# Tuning a nanobody against holo-[acyl-carrier-protein] synthase

The target was holo-[acyl-carrier-protein] synthase from an unclassified Candidatus Arthromitus, possibly a single domain of it. Enzymes of this family attach phosphopantetheine to acyl carrier protein.

Target sequence: MIIGIGCDILEICRVESLLEYKGFLNKYFTDNEIYMFNTQKNKKKYVNKIASNLCVKEAFFKSISSSHKLKNFKFKDVEVLRYEDGRPYLNLLNGLKQLNNNVSITISNERDYVVSFIILEN

Starting nanobody: EVQLQESGGGLVQAGGSLRLSCAASGSTDRIVLMGWYRQAPGKQREVVAVIASNGNANYVDSVKGRFTISRDNAKNTVYLQMNSLKPEDTAVYYCNVLLLRRGLVAEWGKGTLVTVSS

Modelled complex:
């Protein structure tokens, strides 16, 4: 049964602006995510990966927004990682852990935008 | 499989309006996202708007306030109402759907041309 749906469109250049603020990465991303960003081949891929992860986190919180019980969680409670083959997955932390294994995600990277979509099932 | 039929494209003067439609047929169970993308000549395809099965819509900044995406779940049809059209909106517009099977599977339409003249 589908219990939540979220989608988001994020303009990639917005991330370039956000990176100018001290503490942006540490506020929104886990150490594992930041490590992954720092392994990207060039600045374009670095920015794109950050935008992709941020877009997924926004879509995820939209997918749970119908449950007022879950609205106190932080972006760092949602860790967006990649398998070796490049497929994305979520590692939900802290009070969100019970939703692990129930999330389907897709990310589409456009030239100027990221599109993400999240399905929660039980 | 799923078949997508787009319609509503054409030639329109700047400031005018068009409404695009895309009907999905075939194995349409579990369509969870519908959307519109566009590709201008010589450019990469870009997202315009998406709408989830619960009605939540998202738009790129360049079309916010001018375009409205909607869906009719009973007809498995997505619409794009395009108002205040600009020459920059000239593109082939593609319908896209995501289906929830054992994962998320995307299907694309063949596209419909929108030309906005000045």
């Amino acid at each position: 049964m589908i219990i939540g749906i979220g989608c988001d469109i994020l303009e990639i250049c917005r991330v370039e602006s956000l990176l100018e603020y001290k503490g942006f990465l540490n506020k929104y991303f886990t150490d594992n995510e930041i490590y992954m960003f720092n392994t990207q081949k060039n600045k374009k891929k670095y920015v794109n990966k950050i935008a992709s992860n941020l877009c997924v986190k926004e879509a995820f919180f939209k997918s749970i927004s119908s449950s007022h019980k879950l609205k106190n969680f932080k972006f760092k409670d949602v860790e967006v990682l990649r398998y070796e083959d490049g497929r994305p997955y979520l590692n939900l932390l802290n009070g969100l852990k019970q939703l692990n294994n129930n999330v389907s995600i897709t990310i589409s990277n456009e030239r100027d935008y990221v599109v993400s979509f999240i399905i929660l099932e039980n | 499989e799923v078949q997508l039929q787009e319609s509503g494209g054409g030639l329109v003067q700047a400031g005018g309006s068009l409404r695009l439609s895309c009907a999905a047929s075939g194995s349409t169970d579990r369509i969870v996202l519908m959307g519109w993308y566009r590709q201008a000549p010589g450019k990469q395809r870009e997202v315009v708007a998406v709408i989830a099965s619960n009605g939540n819509a998202n738009y790129v900044d360049s079309v916010k306030g001018r375009f409205t995406i909607s869906r009719d779940n009973a007809k498995n049809t997505v619409y794009l109402q395009m108002n205040s059209l600009k020459p920059e909106d000239t593109a082939v517009y593609y319908c896209n759907v995501l289906l929830l099977r054992r994962g998320l599977v995307a299907e694309w339409g063949k596209g419909t041309l929108v030309t906005v003249s000045s």

The site lay mainly on β-strands, where the target presented nonpolar or aromatic I5, C7, I9, Y113, V115, F117 and I119. Its charged residues included D8, K62, E110, R111 and E121.

Numbering is sequential along each chain and follows no antibody scheme. All structures and effects on binding were computed, not measured. Each step mutated the incumbent, the best design up to that point. Target residues are labelled as such, and all others are the binder's.

## Step 1: V50F+N54L+L100H

V50F+N54L+L100H was, as I read the prediction, a large loss for binding. In CDR2, V50 had packed on target I9 and N54 had grazed target I5, while L100 in CDR3 had rested on target I2 and I119. Crowding at 50 or polarity at 100 may have been responsible, but the variant had no reliable pose to inspect.

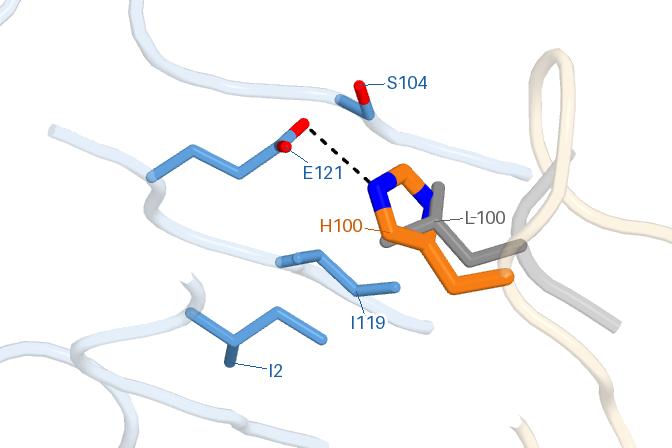
L100H beside target I2, S104, I119 and E121, with the old side chain gray, the new one orange and target residues blue. Here and below, any dashes link polar atoms that lie close in one sampled model; the discussion ignores those that don't recur across predictions.

## Step 2: R30G+Y59R

R30G+Y59R probably impaired binding severely, according to the model. Glycine removed the CDR1 salt bridge to target E121, and arginine put a charge where Y59 had brushed target I9. No dependable pose emerged, and either mutation could have been at fault.

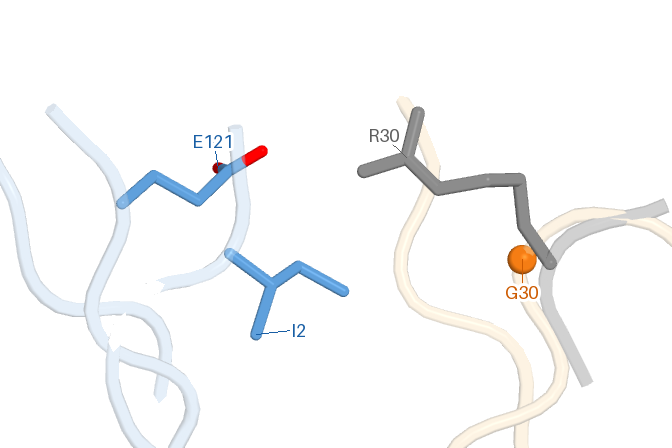
R30G, laid onto the earlier pose, with target I2 and E121.

## Step 3: N54Y+Y59K

It seemed that N54Y+Y59K left predicted affinity much lower. N54 and Y59 had only skimmed target I5 and I9, respectively, so lost contacts explained little. Added bulk or positive charge may have suited this nonpolar surface poorly, but the pose was too uncertain to tell.

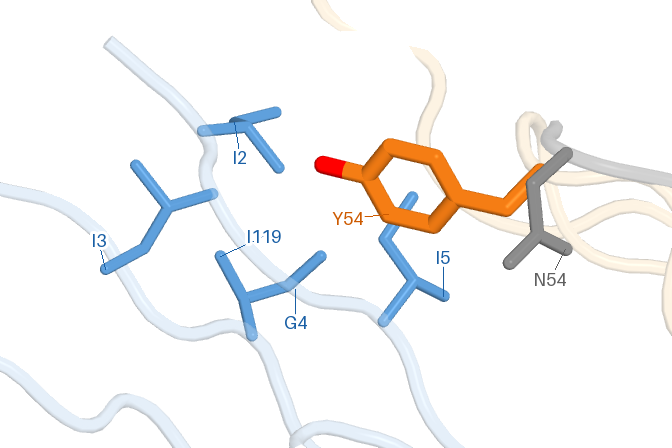
N54Y, laid onto the earlier pose, with target I2, I3, G4, I5 and I119.

## Step 4: A52I

On this prediction, A52I made binding stronger. The CDR2 alanine had scarcely reached target I5, C7 and F117, whereas isoleucine packed on all of them and on target G6. N54 also settled against target I5, although L33 and N58 stopped packing on target C7. The larger side chain apparently filled a hydrophobic gap, and this variant became the incumbent.

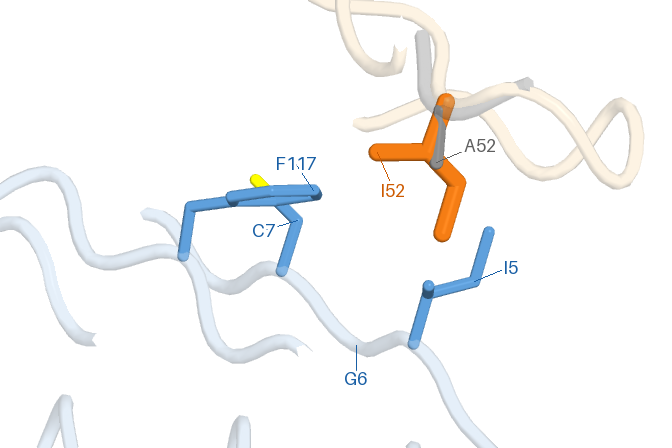
A52I with target I5, G6, C7 and F117.

## Step 5: L104M

After L104M, the binder was predicted to hold the target far more loosely than the incumbent did. The CDR3 leucine had packed on target S104, T106 and F117, and the variant could not be placed with confidence. Methionine is also hydrophobic, so leucine's branched shape presumably mattered.

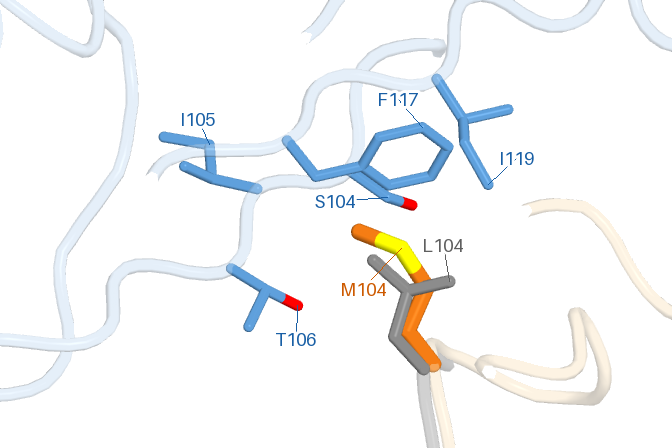
L104M with target S104, I105, T106, F117 and I119.

## Step 6: V32I

V32I was, to my eye, a large loss for predicted binding. V32 in CDR1 had sat against target F117 and I119. One extra methylene left no trustworthy pose, suggesting that valine already filled the available space.

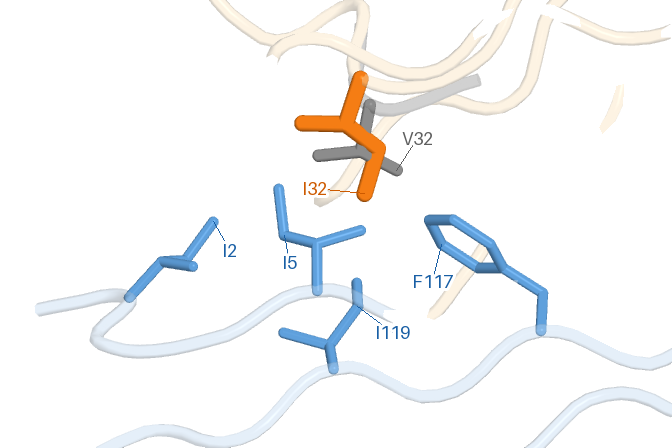
V32I with target I2, I5, F117 and I119.

## Step 7: N58Q+L104A

N58Q+L104A probably weakened modelled binding greatly. N58 in CDR2 had packed on target I9 and hydrogen-bonded to target K62. Glutamine retained an amide, whereas alanine removed most of the side chain lying on target S104, T106 and F117. The truncation was the likelier cause, though the pose was unresolved.

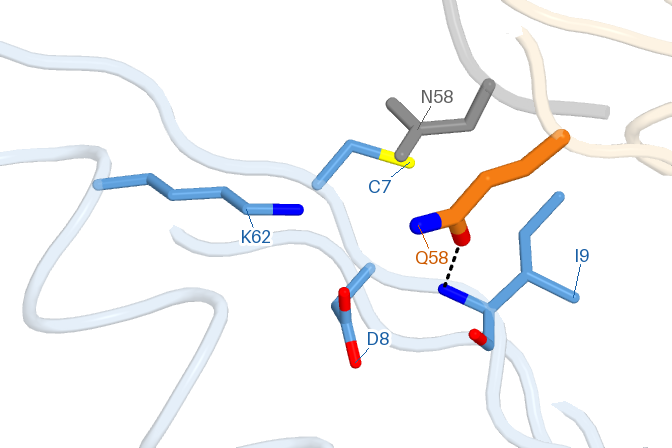
N58Q with target C7, D8, I9 and K62.

## Step 8: N58F

N58F appeared to leave computed affinity lower. Phenylalanine could not accept asparagine's hydrogen bond from target K62, and its rigid ring may have fitted badly beside target I9. Without a convincing pose, both explanations remained tentative.

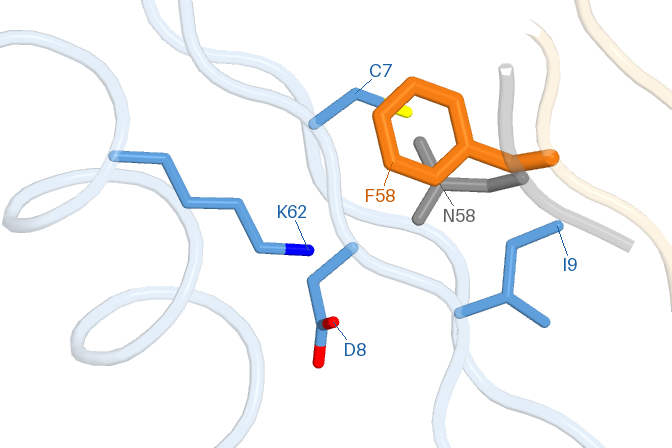
N58F with target C7, D8, I9 and K62.

## Step 9: R30Y+L104S

By this prediction, R30Y+L104S made binding much weaker, with no settled pose. R30 by now made only glancing contact with target E121. Suspicion therefore fell more on position 104, where a small polar side chain replaced the leucine covering target T106 and F117.

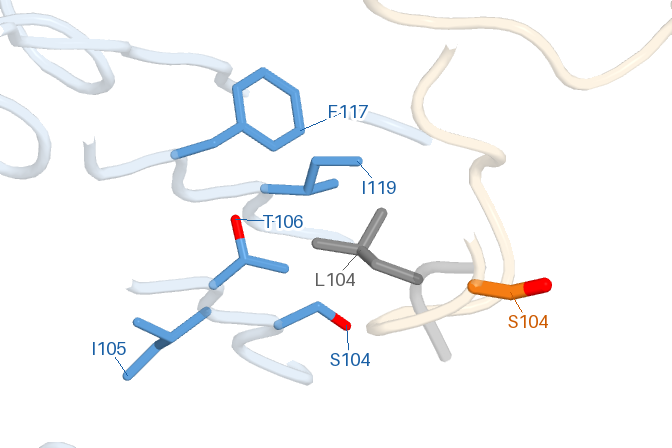
L104S, laid onto the earlier pose, with target S104, I105, T106, F117 and I119.

## Step 10: S53L

After S53L, the binder was expected to grip the target more tightly than the incumbent did. The CDR2 serine had grazed target I5, and leucine lightly touched target I2 as well. A nonpolar side chain plausibly suited these isoleucines, although such faint contacts explained the gain only partly. S53L was carried forward.

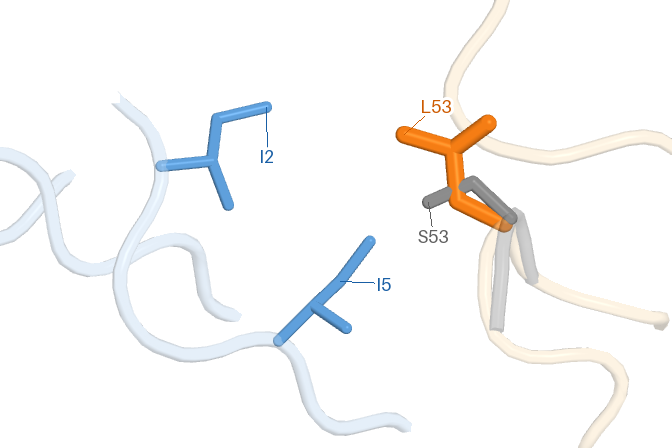
S53L with target I2 and I5.

## Step 11: N54S+L104A

As I see it, N54S+L104A was a large loss for predicted binding. Both mutations shortened side chains that had packed on the target, N54 on target I5 and L104 on target T106 and F117. No reliable pose remained, and their effects could not be separated.

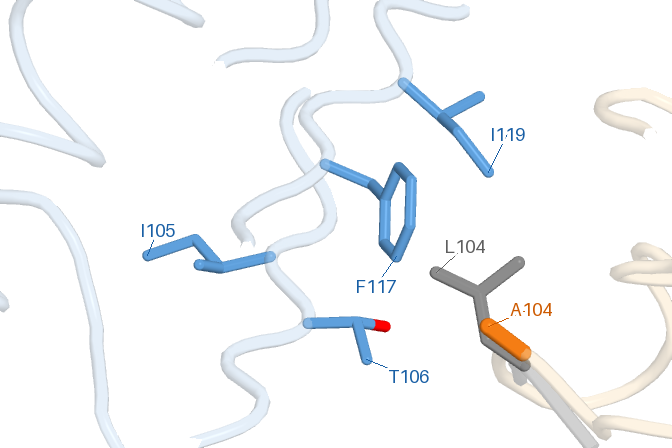
L104A with target I105, T106, F117 and I119.

## Step 12: L98I

L98I probably made no difference to computed binding. Either isomer at this CDR3 position packed on target F117, so the swap seemed tolerated. Framework V47 gained packing and a backbone hydrogen bond with target E110, without evident benefit, and the incumbent stayed.

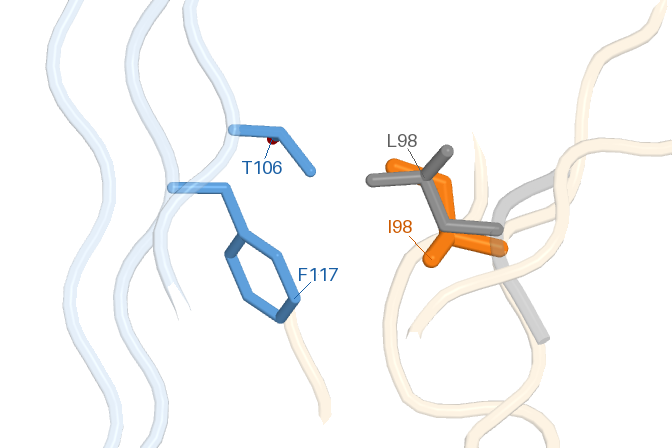
L98I with target T106 and F117.

## Step 13: D29S+I31F+L98I

It seemed that D29S+I31F+L98I left predicted affinity higher. CDR1 positions 29 and 31 made no lasting target contact before or after, and I98 still packed on target F117. Elsewhere, framework R45 gained a salt bridge to target E110 and a backbone hydrogen bond to target R111. L100 reached target E121, while R30 lost a salt bridge to it.

Since L98I alone had been neutral, the CDR1 changes may have helped indirectly, perhaps through loop shape. All three mutations were kept.

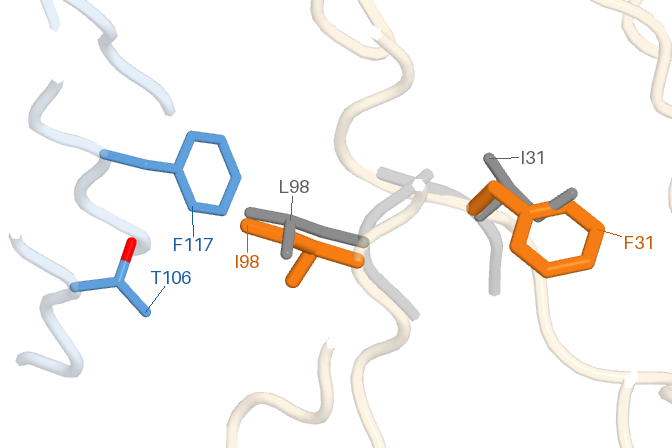
L98I and I31F with target T106 and F117.

## Step 14: Y59H+L100F+L104I

On this prediction, Y59H+L100F+L104I made binding far weaker. H59 still skimmed target I9, and F100 kept leucine's contacts with target I2, I119 and E121. I104, however, retained target S104 and T106 but lost target I105 and F117. Branching nearer the backbone may have limited its reach, though it was not tested alone. V32 also lost its packing on target I119.

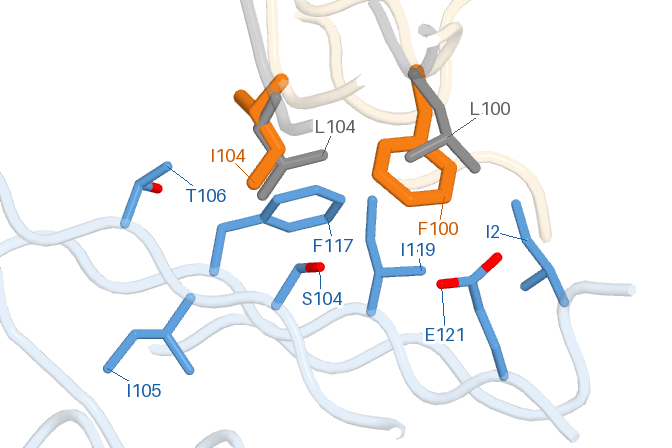
L104I and L100F with target I2, S104, I105, T106, F117, I119 and E121.

## Step 15: N58E+Y59M

After N58E+Y59M, the modelled binder held the target more tightly than the incumbent did. Glutamate turned the hydrogen bond with target K62 into a salt bridge and extended the packing from target I9 to target C7 and D8. These gains may have outweighed the nearby negative charge of target D8. M59, like tyrosine, only brushed target I9. Position 58 was the likelier contributor, but the pair was tested, and carried forward, together.

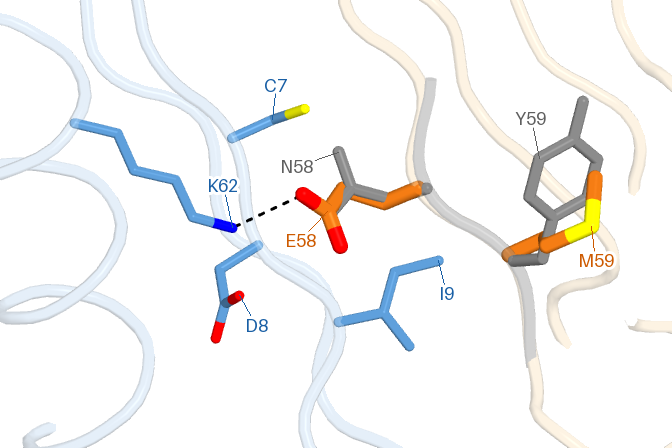
N58E and Y59M with target C7, D8, I9 and K62.

## Step 16: L53T+E58D+M59Y

I read L53T+E58D+M59Y as a large loss for predicted binding. The shorter D58 kept the salt bridge to target K62 and hydrogen-bonded to the backbone of target I9, but no longer packed on target C7 or D8, whose like charge stayed close. T53 lost the light touch on target I2, and Y59 still grazed target I9. Framework E46 also lost its salt bridge to target R111. Whichever mutation was responsible, pairing with the lysine was not enough.

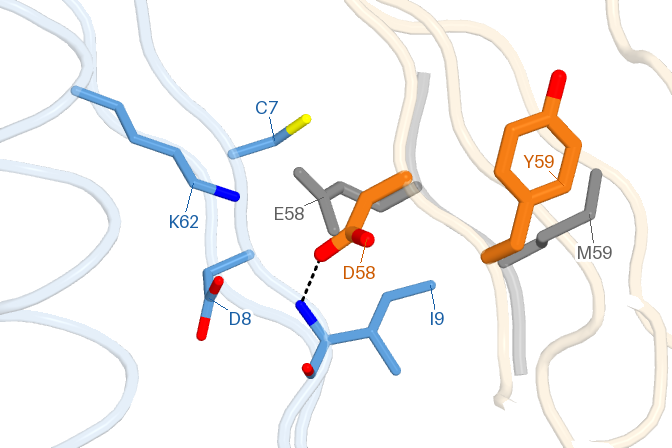
E58D and M59Y with target C7, D8, I9 and K62.

## Step 17: L104A

L104A probably impaired computed binding severely. Leucine had spanned target S104, I105, T106, F117 and I119, whereas alanine just reached target T106. The framework salt bridges from R45 to target E110 and from E46 to target R111 also disappeared. This single mutation suggested that L104 anchored the wider interface, and that its truncation could account for steps 7 and 11.

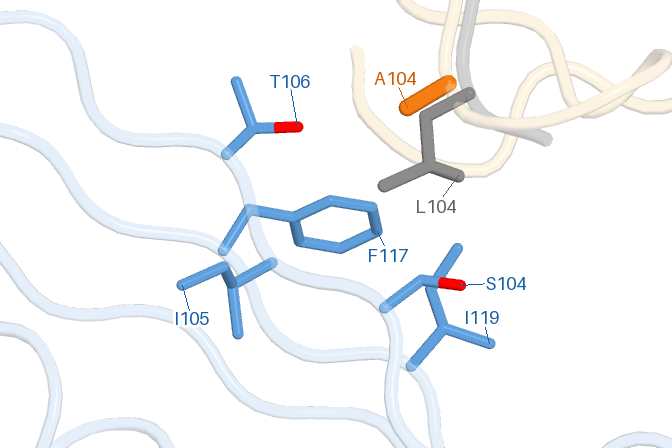
L104A with target S104, I105, T106, F117 and I119.

## Step 18: V32I+L53I+I98L

V32I+L53I+I98L appeared to leave predicted affinity much lower. I32 still packed on target F117 and I119, L98 stayed on target F117, and I53 grazed target I5 but no longer target I2. Nearby, I52 lost packing on target G6, N54 on target I5, and L100 on target E121. Given step 6, the bulkier residue at 32 may have pushed its neighbors away from the target.

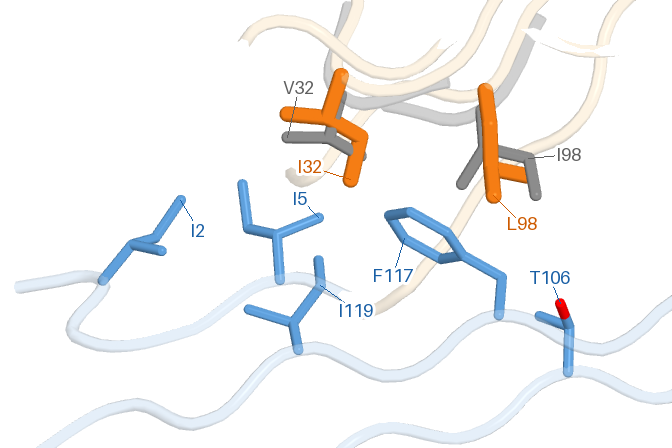
V32I and I98L with target I2, I5, T106, F117 and I119.

## Step 19: F31I+E58M

On this prediction, F31I+E58M made binding essentially no different, and the incumbent stood. Position 31 remained without steady contact. M58 preserved the packing on target C7, D8 and I9, shedding both the salt bridge to target K62 and the repulsion from target D8. R30 regained its salt bridge to target E121. Length may thus have mattered more than charge at 58, although the two mutations could have offset each other.

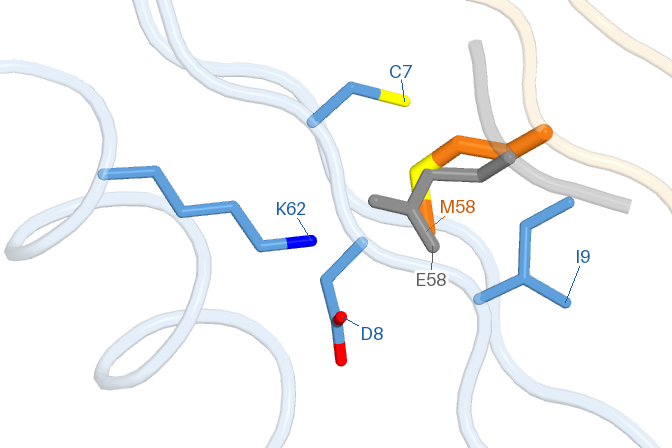
E58M with target C7, D8, I9 and K62.

## The resulting design

The best design came from step 15 and carried D29S+I31F+A52I+S53L+N58E+Y59M+L98I. Its interface was modelled with confidence, and it was predicted to bind far better than the starting nanobody.

Final sequence: EVQLQESGGGLVQAGGSLRLSCAASGSTSRFVLMGWYRQAPGKQREVVAVIILNGNAEMVDSVKGRFTISRDNAKNTVYLQMNSLKPEDTAVYYCNVILLRRGLVAEWGKGTLVTVSS

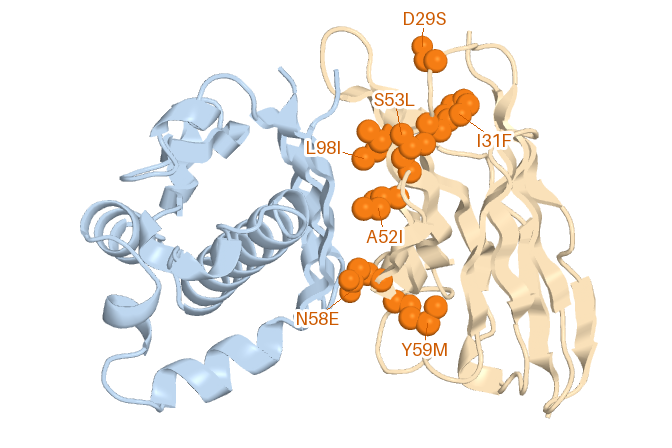
The whole final complex, with the target pale blue, the binder pale orange and side chains that differ from the start as orange spheres.

## What this target wanted from a binder

The predictions favored closely fitted aliphatic side chains around target F117 and I119: leucine at 104, valine at 32, and leucine or isoleucine at 98, supported by L33 and L100. In CDR2 they favored isoleucine at 52 against target I5, G6, C7 and F117, and leucine at 53 near target I2. Position 58 appeared to suit a long, flexible side chain lying along target C7, D8 and I9, either glutamate paired with target K62 or possibly methionine.

The framework contacts were never tested directly. V47 packed on target I9, E110, Y113 and V115, while R45 and E46 formed salt bridges with target E110 and R111, respectively.

The predictions argued most clearly against replacing L104, enlarging V32 or placing phenylalanine at 58. Aspartate at 58 and positive charge at 59 also fared poorly, though only alongside other mutations. Hydrophobicity alone was a poor guide, since side-chain size and shape appeared to decide the fit.